The target is Ner, a small DNA-binding protein. The site addressed here spans helices and connecting loops, with many lysines and arginines beside a stretch of small polar residues.

Target sequence: MSLNKRDMAREDIVAELKKRKISLRSLGRQNGLSPHTLKNALDKSYRNGEIIIAKALGMKPEDVWPSRYQSFHNAA

The binder is an antibody Fv with a heavy chain (HC) and a light chain (LC).

Starting design: VH: QVQLVQSGAEVKKPGASVKVSCKASGYTGNNFDIHWVRQAPGQGLEWMGWINPANGNTNYAQKVQGRVTMTADTSTSTAYMDLRSLRSDDTAVYYCAREDDFSPIDVWGQGTTVTVSS VL: DIVMTQTPLSLSVTPGQPASISCKSSQSLLDPNGTNVLYWYLQKPGQPPQLLIYEASNRFSGVPDRFSGSGSGTDFTLKISRVEAEDVGIYYCMQDIQTPITFGQGTKVEIK

Predicted structure:
């Protein structure tokens, strides 16, 4: 049985966007960003970029990158 | 390792059309934009537009809007720029260049010289 | 349209000496995330343009460290710390914060 949710791999995120005929660069432009700013969300925590990408995927950011949102549940 | 190879030089008369091809190789898939940029003799660079081959979306510079059509054939990995109603001031070297999600506009074709003269 | 103004338009440099090229935009190139959407290209004689600097200050892969970019907003500079013979050509700044994408007029760099 699988007990872990894992972050989506960067390749899978890009592939899912491509299936929807969306590129990170076009999504960046549509949101008033450099065409290459949104790719930073694939490498590191970047809240606004995560929100934009996840919306384009029809997902919540915490479902795309579970590891980045776990700290809210671990507060003592 | 992406390479862009363009079609050969063209000589045209005013009022004619030209279609320049740009074949991409050395990549997986088609998730990039092809930009078209031209350069008149002794002049600077002028952006004409882009096409996303994956979805066919285009964005054209206003100066060429209505005279240009950019298309792509994903089965041959080839982008095309069709410029109609040619004028003498369309004489230029026409470049294609690629951009993807992880690379800025970094790979350029060798250029295609289009000469428009009576 | 964003107008990109380069100075000087021509530059004659003794080998081994520094060179500096200015690019000024008619509007800010800073995106909401703090990225300057400004690029520098070199077009060597008879060749297509090649990318030197992306996002104002990052050297592209394979570009020698004698090239550096700086600036923000509307004012940008490309510096070559020691000009070599292979650096001859025309340098262009380019903005990509909005369409149409626009270039500066070019700065021709020659060896004297």
């Amino acid at each position: 049985m699988s007990l872990n949710k894992r972050d989506m791999a960067r390749e899978d995120i890009v592939a899912e966007l491509k299936k929807r005929k969306i590129s990170l660069r076009s999504l960046g432009r549509q949101n008033g960003l450099s065409p290459h700013t949104l790719k930073n969300a694939l490498d590191k925590s970047y809240r606004n970029g995560e929100i934009i990408i996840a919306k384009a995927l029809g997902m919540k950011p915490e479902d795309v990158w579970p590891s980045r949102y776990q700290s809210f549940h671990n507060a003592a | 390792q992406v390479q862009l190879v363009q079609s050969g030089a063209e000589v045209k008369k005013p009022g004619a059309s030209v279609k320049v091809s740009c074949k991409a190789s050395g990549y997986t898939g088609n998730n990039f934009d092809i930009h078209w940029v031209r350069q008149a003799p002794g002049q600077g660079l002028e952006w004409m537009g882009w096409i996303n081959p994956a979805n066919g979306n285009t964005n054209y510079a206003q100066k060429v809007q209505g005279r240009v059509t950019m298309t792509a054939d994903t089965s041959t990995s080839t982008a095309y720029m069709d410029l109609r109603s040619l004028r003498s001031d369309d004489t230029a070297v026409y470049y294609c260049a690629r951009e993807d999600d992880f690379s800025p506009i970094d790979v350029w074709g060798q250029g295609t010289t289009v000469t428009v003269s009576s | 349209d964003i107008v990109m103004t380069q100075t000087p338009l021509s530059l004659s440099v003794t080998p081994g000496q520094p060179a500096s090229i200015s690019c000024k935009s008619s509007q800010s190139l800073l995106d909401p995330n703090g990225t300057n959407v400004l690029y520098w290209y070199l077009q060597k004689p008879g060749q297509p343009p090649q990318l030197l600097i992306y996002e104002a200050s990052n050297r592209f892969s394979g570009v020698p460290d004698r090239f550096s970019g700086s600036g923000s907003g509307t004012d940008f500079t490309l510096k070559i710390s020691r000009v070599e013979a292979e650096d001859v050509g025309i340098y262009y700044c380019m903005q990509d914060i909005q369409t149409p994408i626009t270039f500066g007029q070019g700065t021709k760099v020659e060896i004297k």

All structures and binding changes described here are predictions of a computational model, not experimental observations. Numbering is sequential along each chain rather than by an antibody scheme, and residues without an HC or LC label belong to Ner.

At the start, the heavy-chain loops face Lys18, Arg25, Arg29 and His36, while the light chain mainly covers Leu33 through Thr37. Each variant is made from, and compared with, the best design so far, called the working design.

The first variant combines HC Asn31 to Trp, HC Asp101 to Tyr and LC Asp31 to His. HC Asn31 hydrogen-bonds to Arg25, HC Asp101 forms a salt bridge with it, and LC Asp31 hydrogen-bonds to Thr37 and the Ser34 backbone. Predicted affinity is far lower. No reliable pose emerges, plausibly because bulky rings cannot reproduce these close polar contacts.

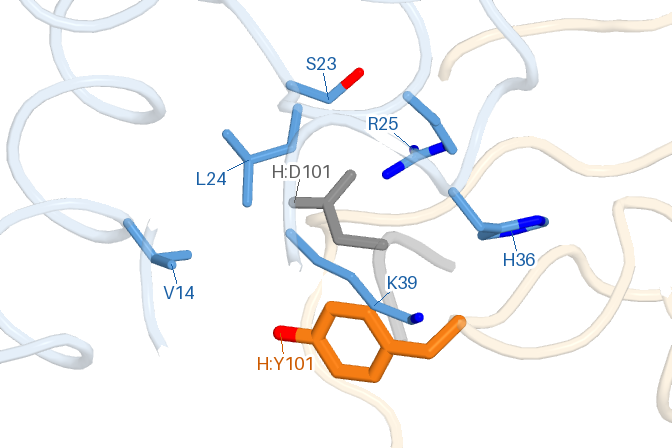
HC Asp101 to Tyr is overlaid on the earlier pose, with the old side chain gray, the new one orange, and target residues including Leu24 and Arg25 blue. Here and below, any dashes link polar atoms that lie close in one sampled model; some don't hold up in repeat predictions, and the text doesn't count them.

Next come HC Gly29 to Glu and LC Tyr39 to Lys. The glycine grazes Lys18, and the tyrosine lightly touches Ser34 and His36. The calculation strongly disfavors the pair and cannot place the antibody with confidence. Such faint contacts do not explain the loss, though either residue might support its loop's shape.

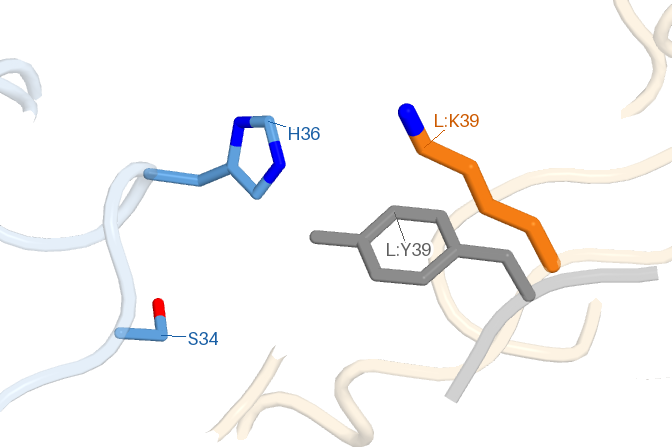
LC Tyr39 to Lys is shown beside Ser34 and His36.

HC Asn30 to Ile replaces a hydrogen-bond partner of Lys18, while LC Asp31 to Asn alters the partner of Ser34 and Thr37. Predicted binding is greatly reduced, and the pose becomes uncertain. Asparagine keeps aspartate's size, so the charge may matter, but the isoleucine could equally be responsible.

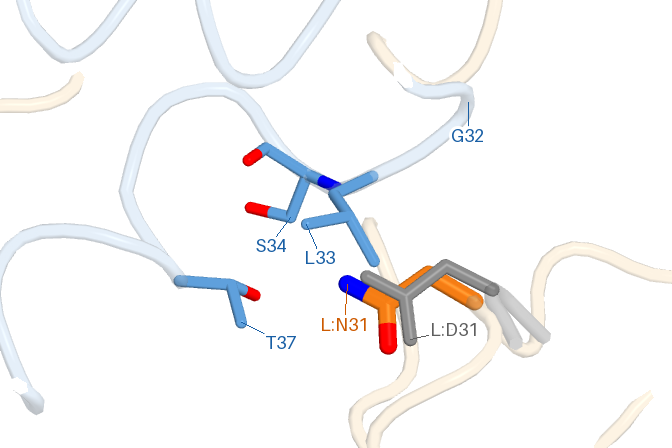
LC Asp31 to Asn is overlaid on the earlier pose near Leu33, Ser34 and Thr37.

In the first heavy-chain loop, HC Asn31 to Asp accompanies HC Phe32 to Met. Both old residues hydrogen-bond to Arg25 through their backbones, and the asparagine also uses its side chain and rests against Lys18. This variant is predicted to boost binding and becomes the working design. The aspartate makes a salt bridge with Arg25, while the methionine keeps the backbone bond. Charge pairing is the likely benefit, although neither mutation is tested alone.

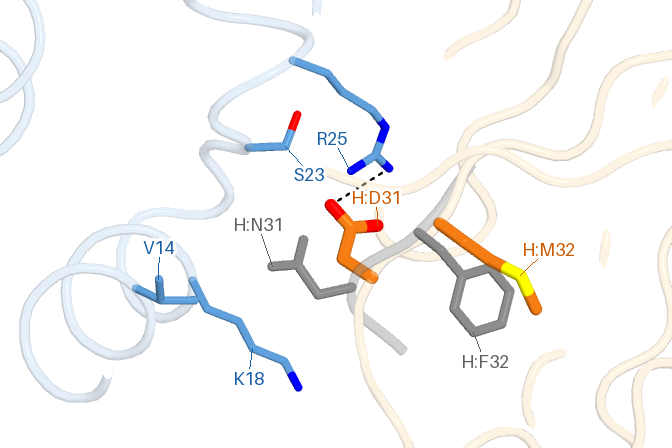
HC Asn31 to Asp and HC Phe32 to Met appear with Lys18 and Arg25.

The next variant carries HC Asn55 to Trp, HC Asn57 to Asp and LC Asn33 to Gln. In the working design, HC Asn55 only brushes Lys21, HC Asn57 has no lasting target contact, and LC Asn33 lies against Thr37 and Tyr46. The calculation favors the combination, and all three mutations are kept. The tryptophan spreads across Lys18, Lys21, Ile22 and Ser23, the aspartate remains unengaged, and the glutamine keeps the same neighbors. A broad ring suits the hydrocarbon stems of lysines, which may contribute to the gain.

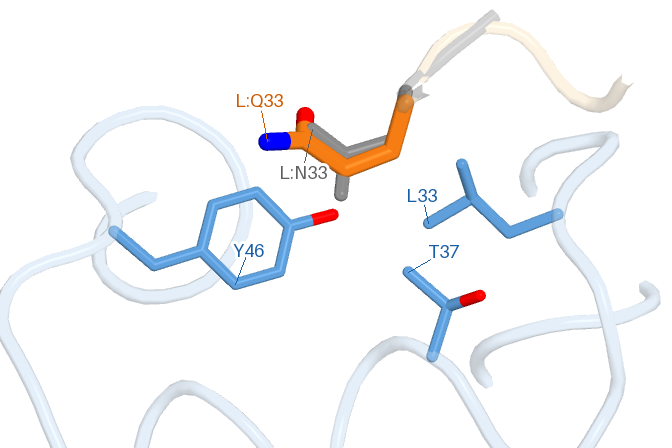
LC Asn33 to Gln is drawn with Leu33, Thr37 and Tyr46.

HC Asp100 to Glu and HC Ser103 to Gln change residues that skim His36. With them comes LC Asp96 to Ser, at a residue that pairs with Arg29 and touches Pro35. The variant is far inferior by the score. The heavy-chain replacements stay peripheral, the serine loses the salt bridge, and HC Asp101 lets go of Leu24. A new bridge from HC Asp33 to Arg29 apparently cannot compensate.

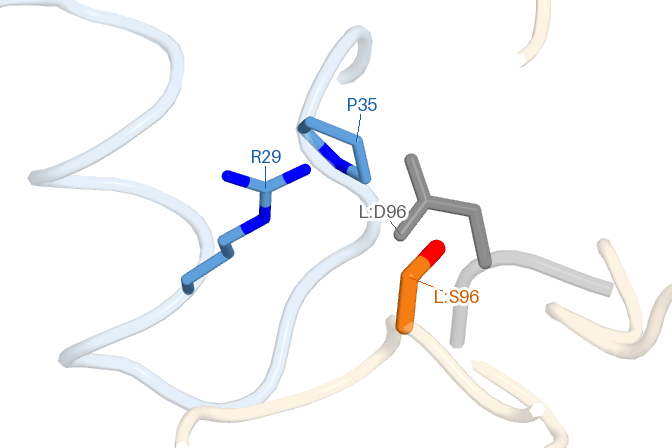
LC Asp96 to Ser is shown with Arg29 and Pro35.

HC Asp101 to Val is paired with LC Asp31 to Gln. Both aspartates hydrogen-bond to Ner's backbone, the first at Leu24 and Arg25 and the second at Ser34. The pair is predicted to diminish binding sharply, and no dependable pose results. Valine's side chain cannot accept hydrogen bonds and glutamine is longer and neutral, so both attachments may be disrupted.

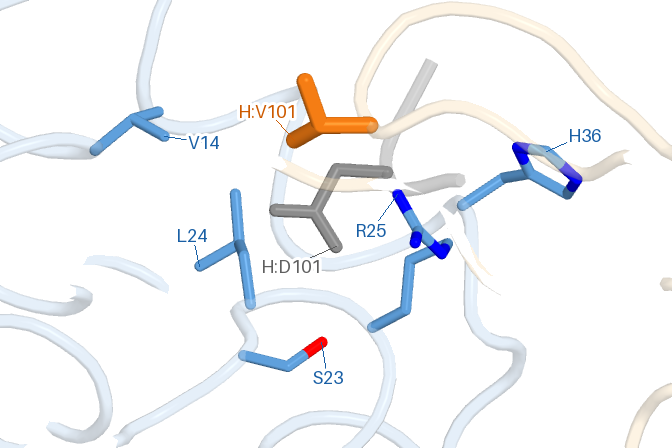
HC Asp101 to Val appears near Ser23, Leu24, Arg25 and His36.

LC Val37 to Ala trims a side chain resting on Ser34, and LC Asp96 to Glu lengthens the acid paired with Arg29. Predicted affinity is higher, and both mutations enter the working design. The glutamate preserves the salt bridge and the Pro35 contact. The alanine largely withdraws from Ser34, while LC Asp31 and LC Ile97 now press against that serine. This suggests that the light chain settles into a better fit while retaining its charge pairing.

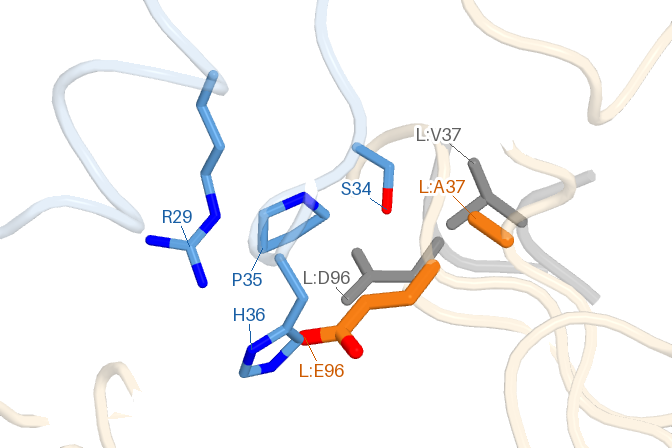
LC Asp96 to Glu and LC Val37 to Ala are drawn with Arg29, Ser34 and Pro35.

LC Pro32 to Lys and LC Glu55 to Asp follow. The proline sits against Leu33, and the glutamate by now only grazes His36. Predicted binding is essentially unchanged, so the working design stays as it is. The lysine makes a backbone-to-backbone hydrogen bond with Gly32, perhaps offsetting the lost packing on Leu33 and between LC Ile97 and Ser34.

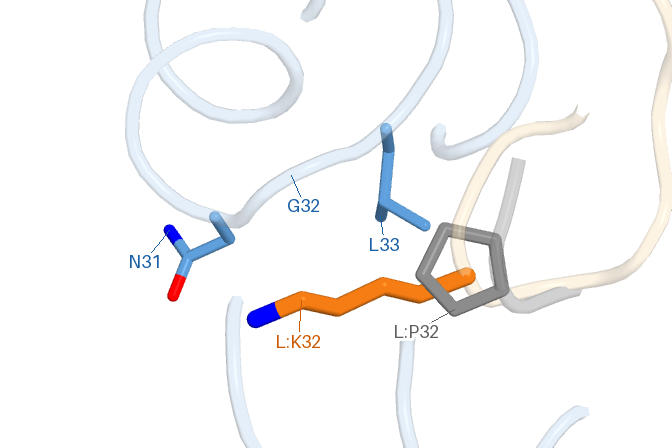
LC Pro32 to Lys is shown beside Ner's Asn31, Gly32 and Leu33.

HC Asp31 to Ser, HC Asp33 to Asn and HC Asp101 to Asn neutralize acids surrounding Arg25. The first also pairs with Lys18, and the second with Arg29. The calculation heavily disfavors this variant and finds no convincing pose. Since the replacements are all small and polar, hydrogen bonding alone seems insufficient on this basic surface.

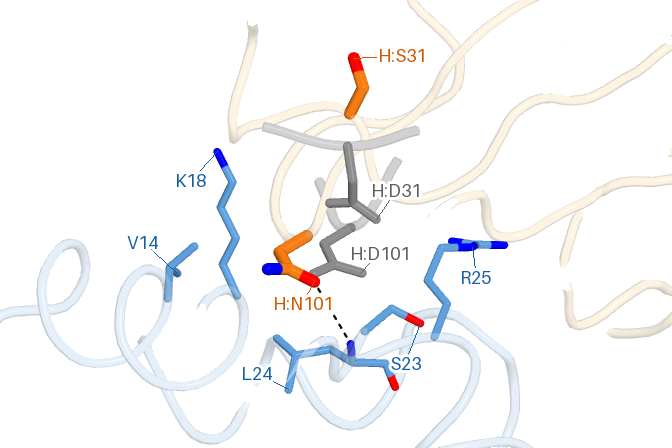
HC Asp101 to Asn and HC Asp31 to Ser appear with Lys18, Leu24 and Arg25.

HC Asp33 to Glu extends the acid bridging Arg25 and Arg29, while HC Asp101 to Phe replaces the one holding Arg25 and the nearby backbone. Predicted affinity is much lower. The glutamate keeps its salt bridges, but the phenylalanine lies against Arg10, Lys39 and Leu42 instead, and HC Asp31 loses Lys18. Losing the HC Asp101 interactions is the likelier cause, with the new packing a poor substitute.

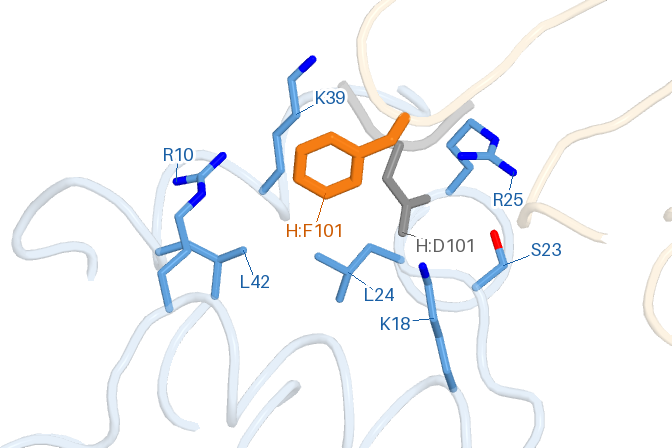
HC Asp101 to Phe is drawn among Arg10, Arg25, Lys39 and Leu42.

HC Trp55 to Asp puts an acid in place of the ring covering Lys18 and Lys21, and LC Asp31 to Ser shortens the partner of Ser34 and Thr37. Predicted binding is severely reduced. The new aspartate finds no stable partner, and the serine scarcely reaches Thr37. Nearby lysines evidently do not guarantee that an acid will form a salt bridge.

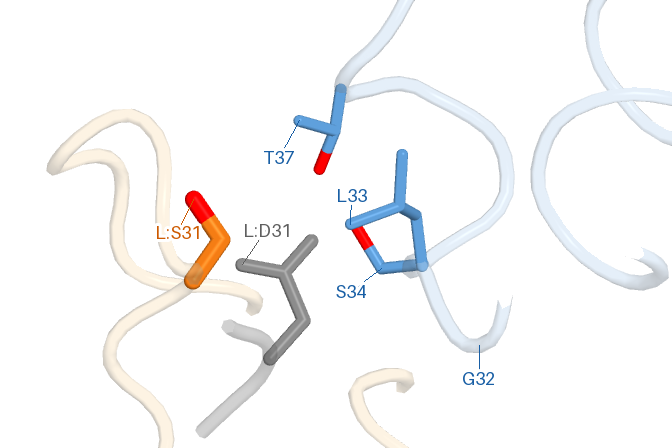
LC Asp31 to Ser is shown with Leu33, Ser34 and Thr37.

HC Trp55 to Gln exchanges the same ring for an amide, alongside HC Pro104 to Asn at the edge of His36. By the score, the result is greatly inferior. The pose shifts, the glutamine merely brushes Ser26 and Gln30, the asparagine has no steady contact, and HC Asp31 loses its salt bridges. Lost ring packing and a loop loosened by removing proline could both contribute.

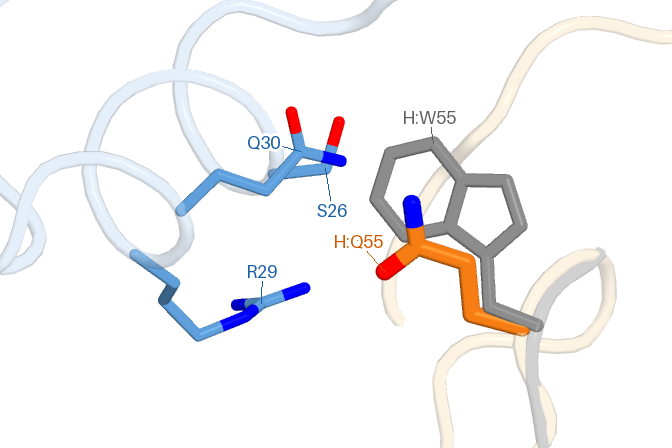
HC Trp55 to Gln appears near Ser26, Arg29 and Gln30, with the old binder overlaid on the new pose.

HC Asp31 to Tyr changes the partner of Lys18 and Arg25, while HC Glu99 to Leu changes a residue that pairs with Arg29 and hydrogen-bonds to His36. Together they are predicted to diminish binding greatly. In a shifted pose, the tyrosine rests on Lys18, Lys21 and Ser23, and the leucine on Arg25. Both still touch Ner, but the missing salt bridges probably helped to orient the antibody.

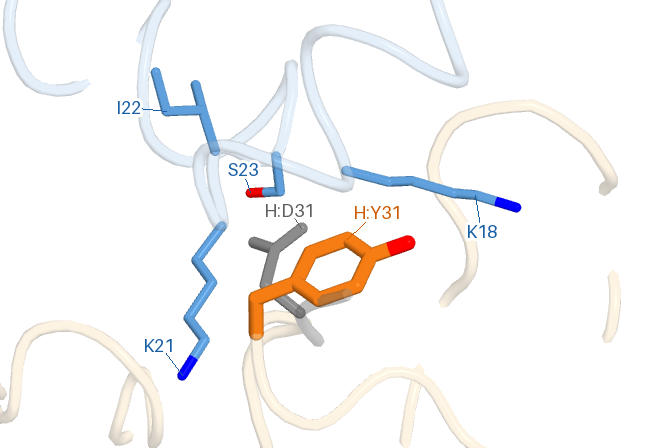
HC Asp31 to Tyr is shown near Lys18, Lys21 and Ser23, with the old binder superposed on the new pose.

HC Trp55 to Asn restores the starting residue over the lysines, and LC Ile97 to Val shortens a side chain touching Ser34. The variant is disfavored by the calculation. The asparagine contacts Lys21 and hydrogen-bonds to its backbone, the valine hardly reaches Ser34, and HC Asp31 loses its bridge to Lys18. Reduced coverage is a plausible reason, consistent with the other replacements of this tryptophan.

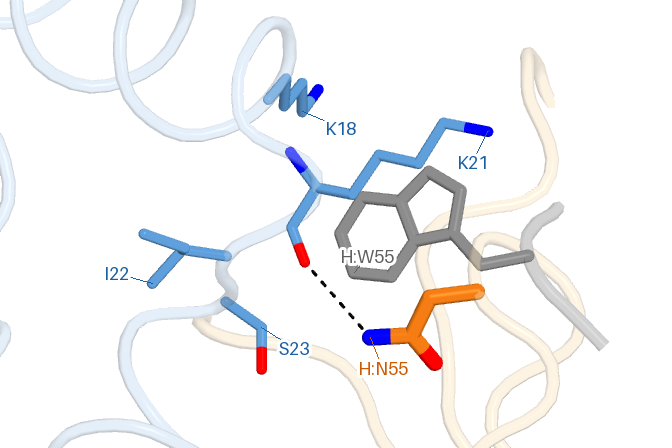
HC Trp55 to Asn is drawn with Lys18, Lys21, Ile22 and Ser23.

Another variant joins HC Asp31 to Leu, HC Phe102 to Tyr and HC Pro104 to Asn. The aspartate pairs with Lys18 and Arg25, the phenylalanine nestles against Val14, Lys39 and Leu42, and the proline skims His36. Predicted affinity is far lower. The leucine touches Lys18 and Lys21, and the tyrosine backbone and the asparagine hydrogen-bond to Lys39. However, the pose moves, HC Trp55 leaves Lys18 and Ser23, and HC Glu99 loses its bond to His36. These losses and the missing charge seem to outweigh the new contacts.

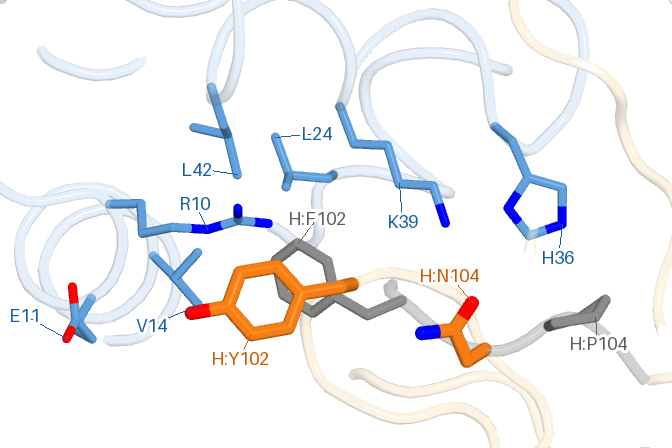
HC Phe102 to Tyr and HC Pro104 to Asn appear with Arg10, Val14, His36, Lys39 and Leu42.

The best design overall carries HC Asn31 to Asp, HC Phe32 to Met, HC Asn55 to Trp, HC Asn57 to Asp, LC Asn33 to Gln, LC Val37 to Ala and LC Asp96 to Glu. Its predicted binding is greatly improved over the start, and its interface is modelled with confidence.

Final design: VH: QVQLVQSGAEVKKPGASVKVSCKASGYTGNDMDIHWVRQAPGQGLEWMGWINPAWGDTNYAQKVQGRVTMTADTSTSTAYMDLRSLRSDDTAVYYCAREDDFSPIDVWGQGTTVTVSS VL: DIVMTQTPLSLSVTPGQPASISCKSSQSLLDPQGTNALYWYLQKPGQPPQLLIYEASNRFSGVPDRFSGSGSGTDFTLKISRVEAEDVGIYYCMQEIQTPITFGQGTKVEIK

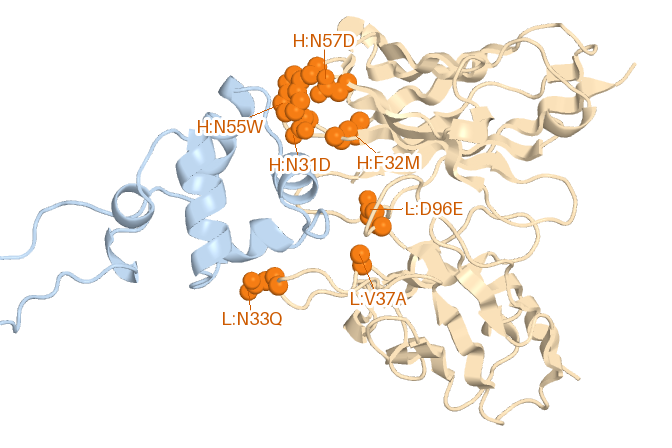
The whole complex shows Ner in pale blue and the antibody in pale orange, with side chains that differ from the start as orange spheres.

Against this site, the predictions favor well-placed negative charge. HC Asp31, HC Asp33, HC Glu99, HC Asp101 and LC Glu96 together engage Lys18, Arg25 and Arg29. Short acids appear especially suitable at HC position 101 and LC position 31, where they hydrogen-bond to Ner's backbone. Every variant replacing either aspartate is strongly disfavored, though always in company with other mutations.

Around these acids, the favored design places a broad aromatic ring, HC Trp55, over Lys18 and Lys21 through Ser23, and a nonpolar one, HC Phe102, against Val14, Lys39 and Leu42. Its light chain fits closely around Ser34, with a small residue at LC position 37, while LC position 32 seems to tolerate change. The predictions argue against neutralizing the interface acids, trading them for bulky or hydrophobic side chains, or replacing the tryptophan with a smaller polar residue. They also suggest caution at lightly contacting positions such as HC Gly29, HC Pro104 and LC Tyr39, which may hold the binding loops in shape.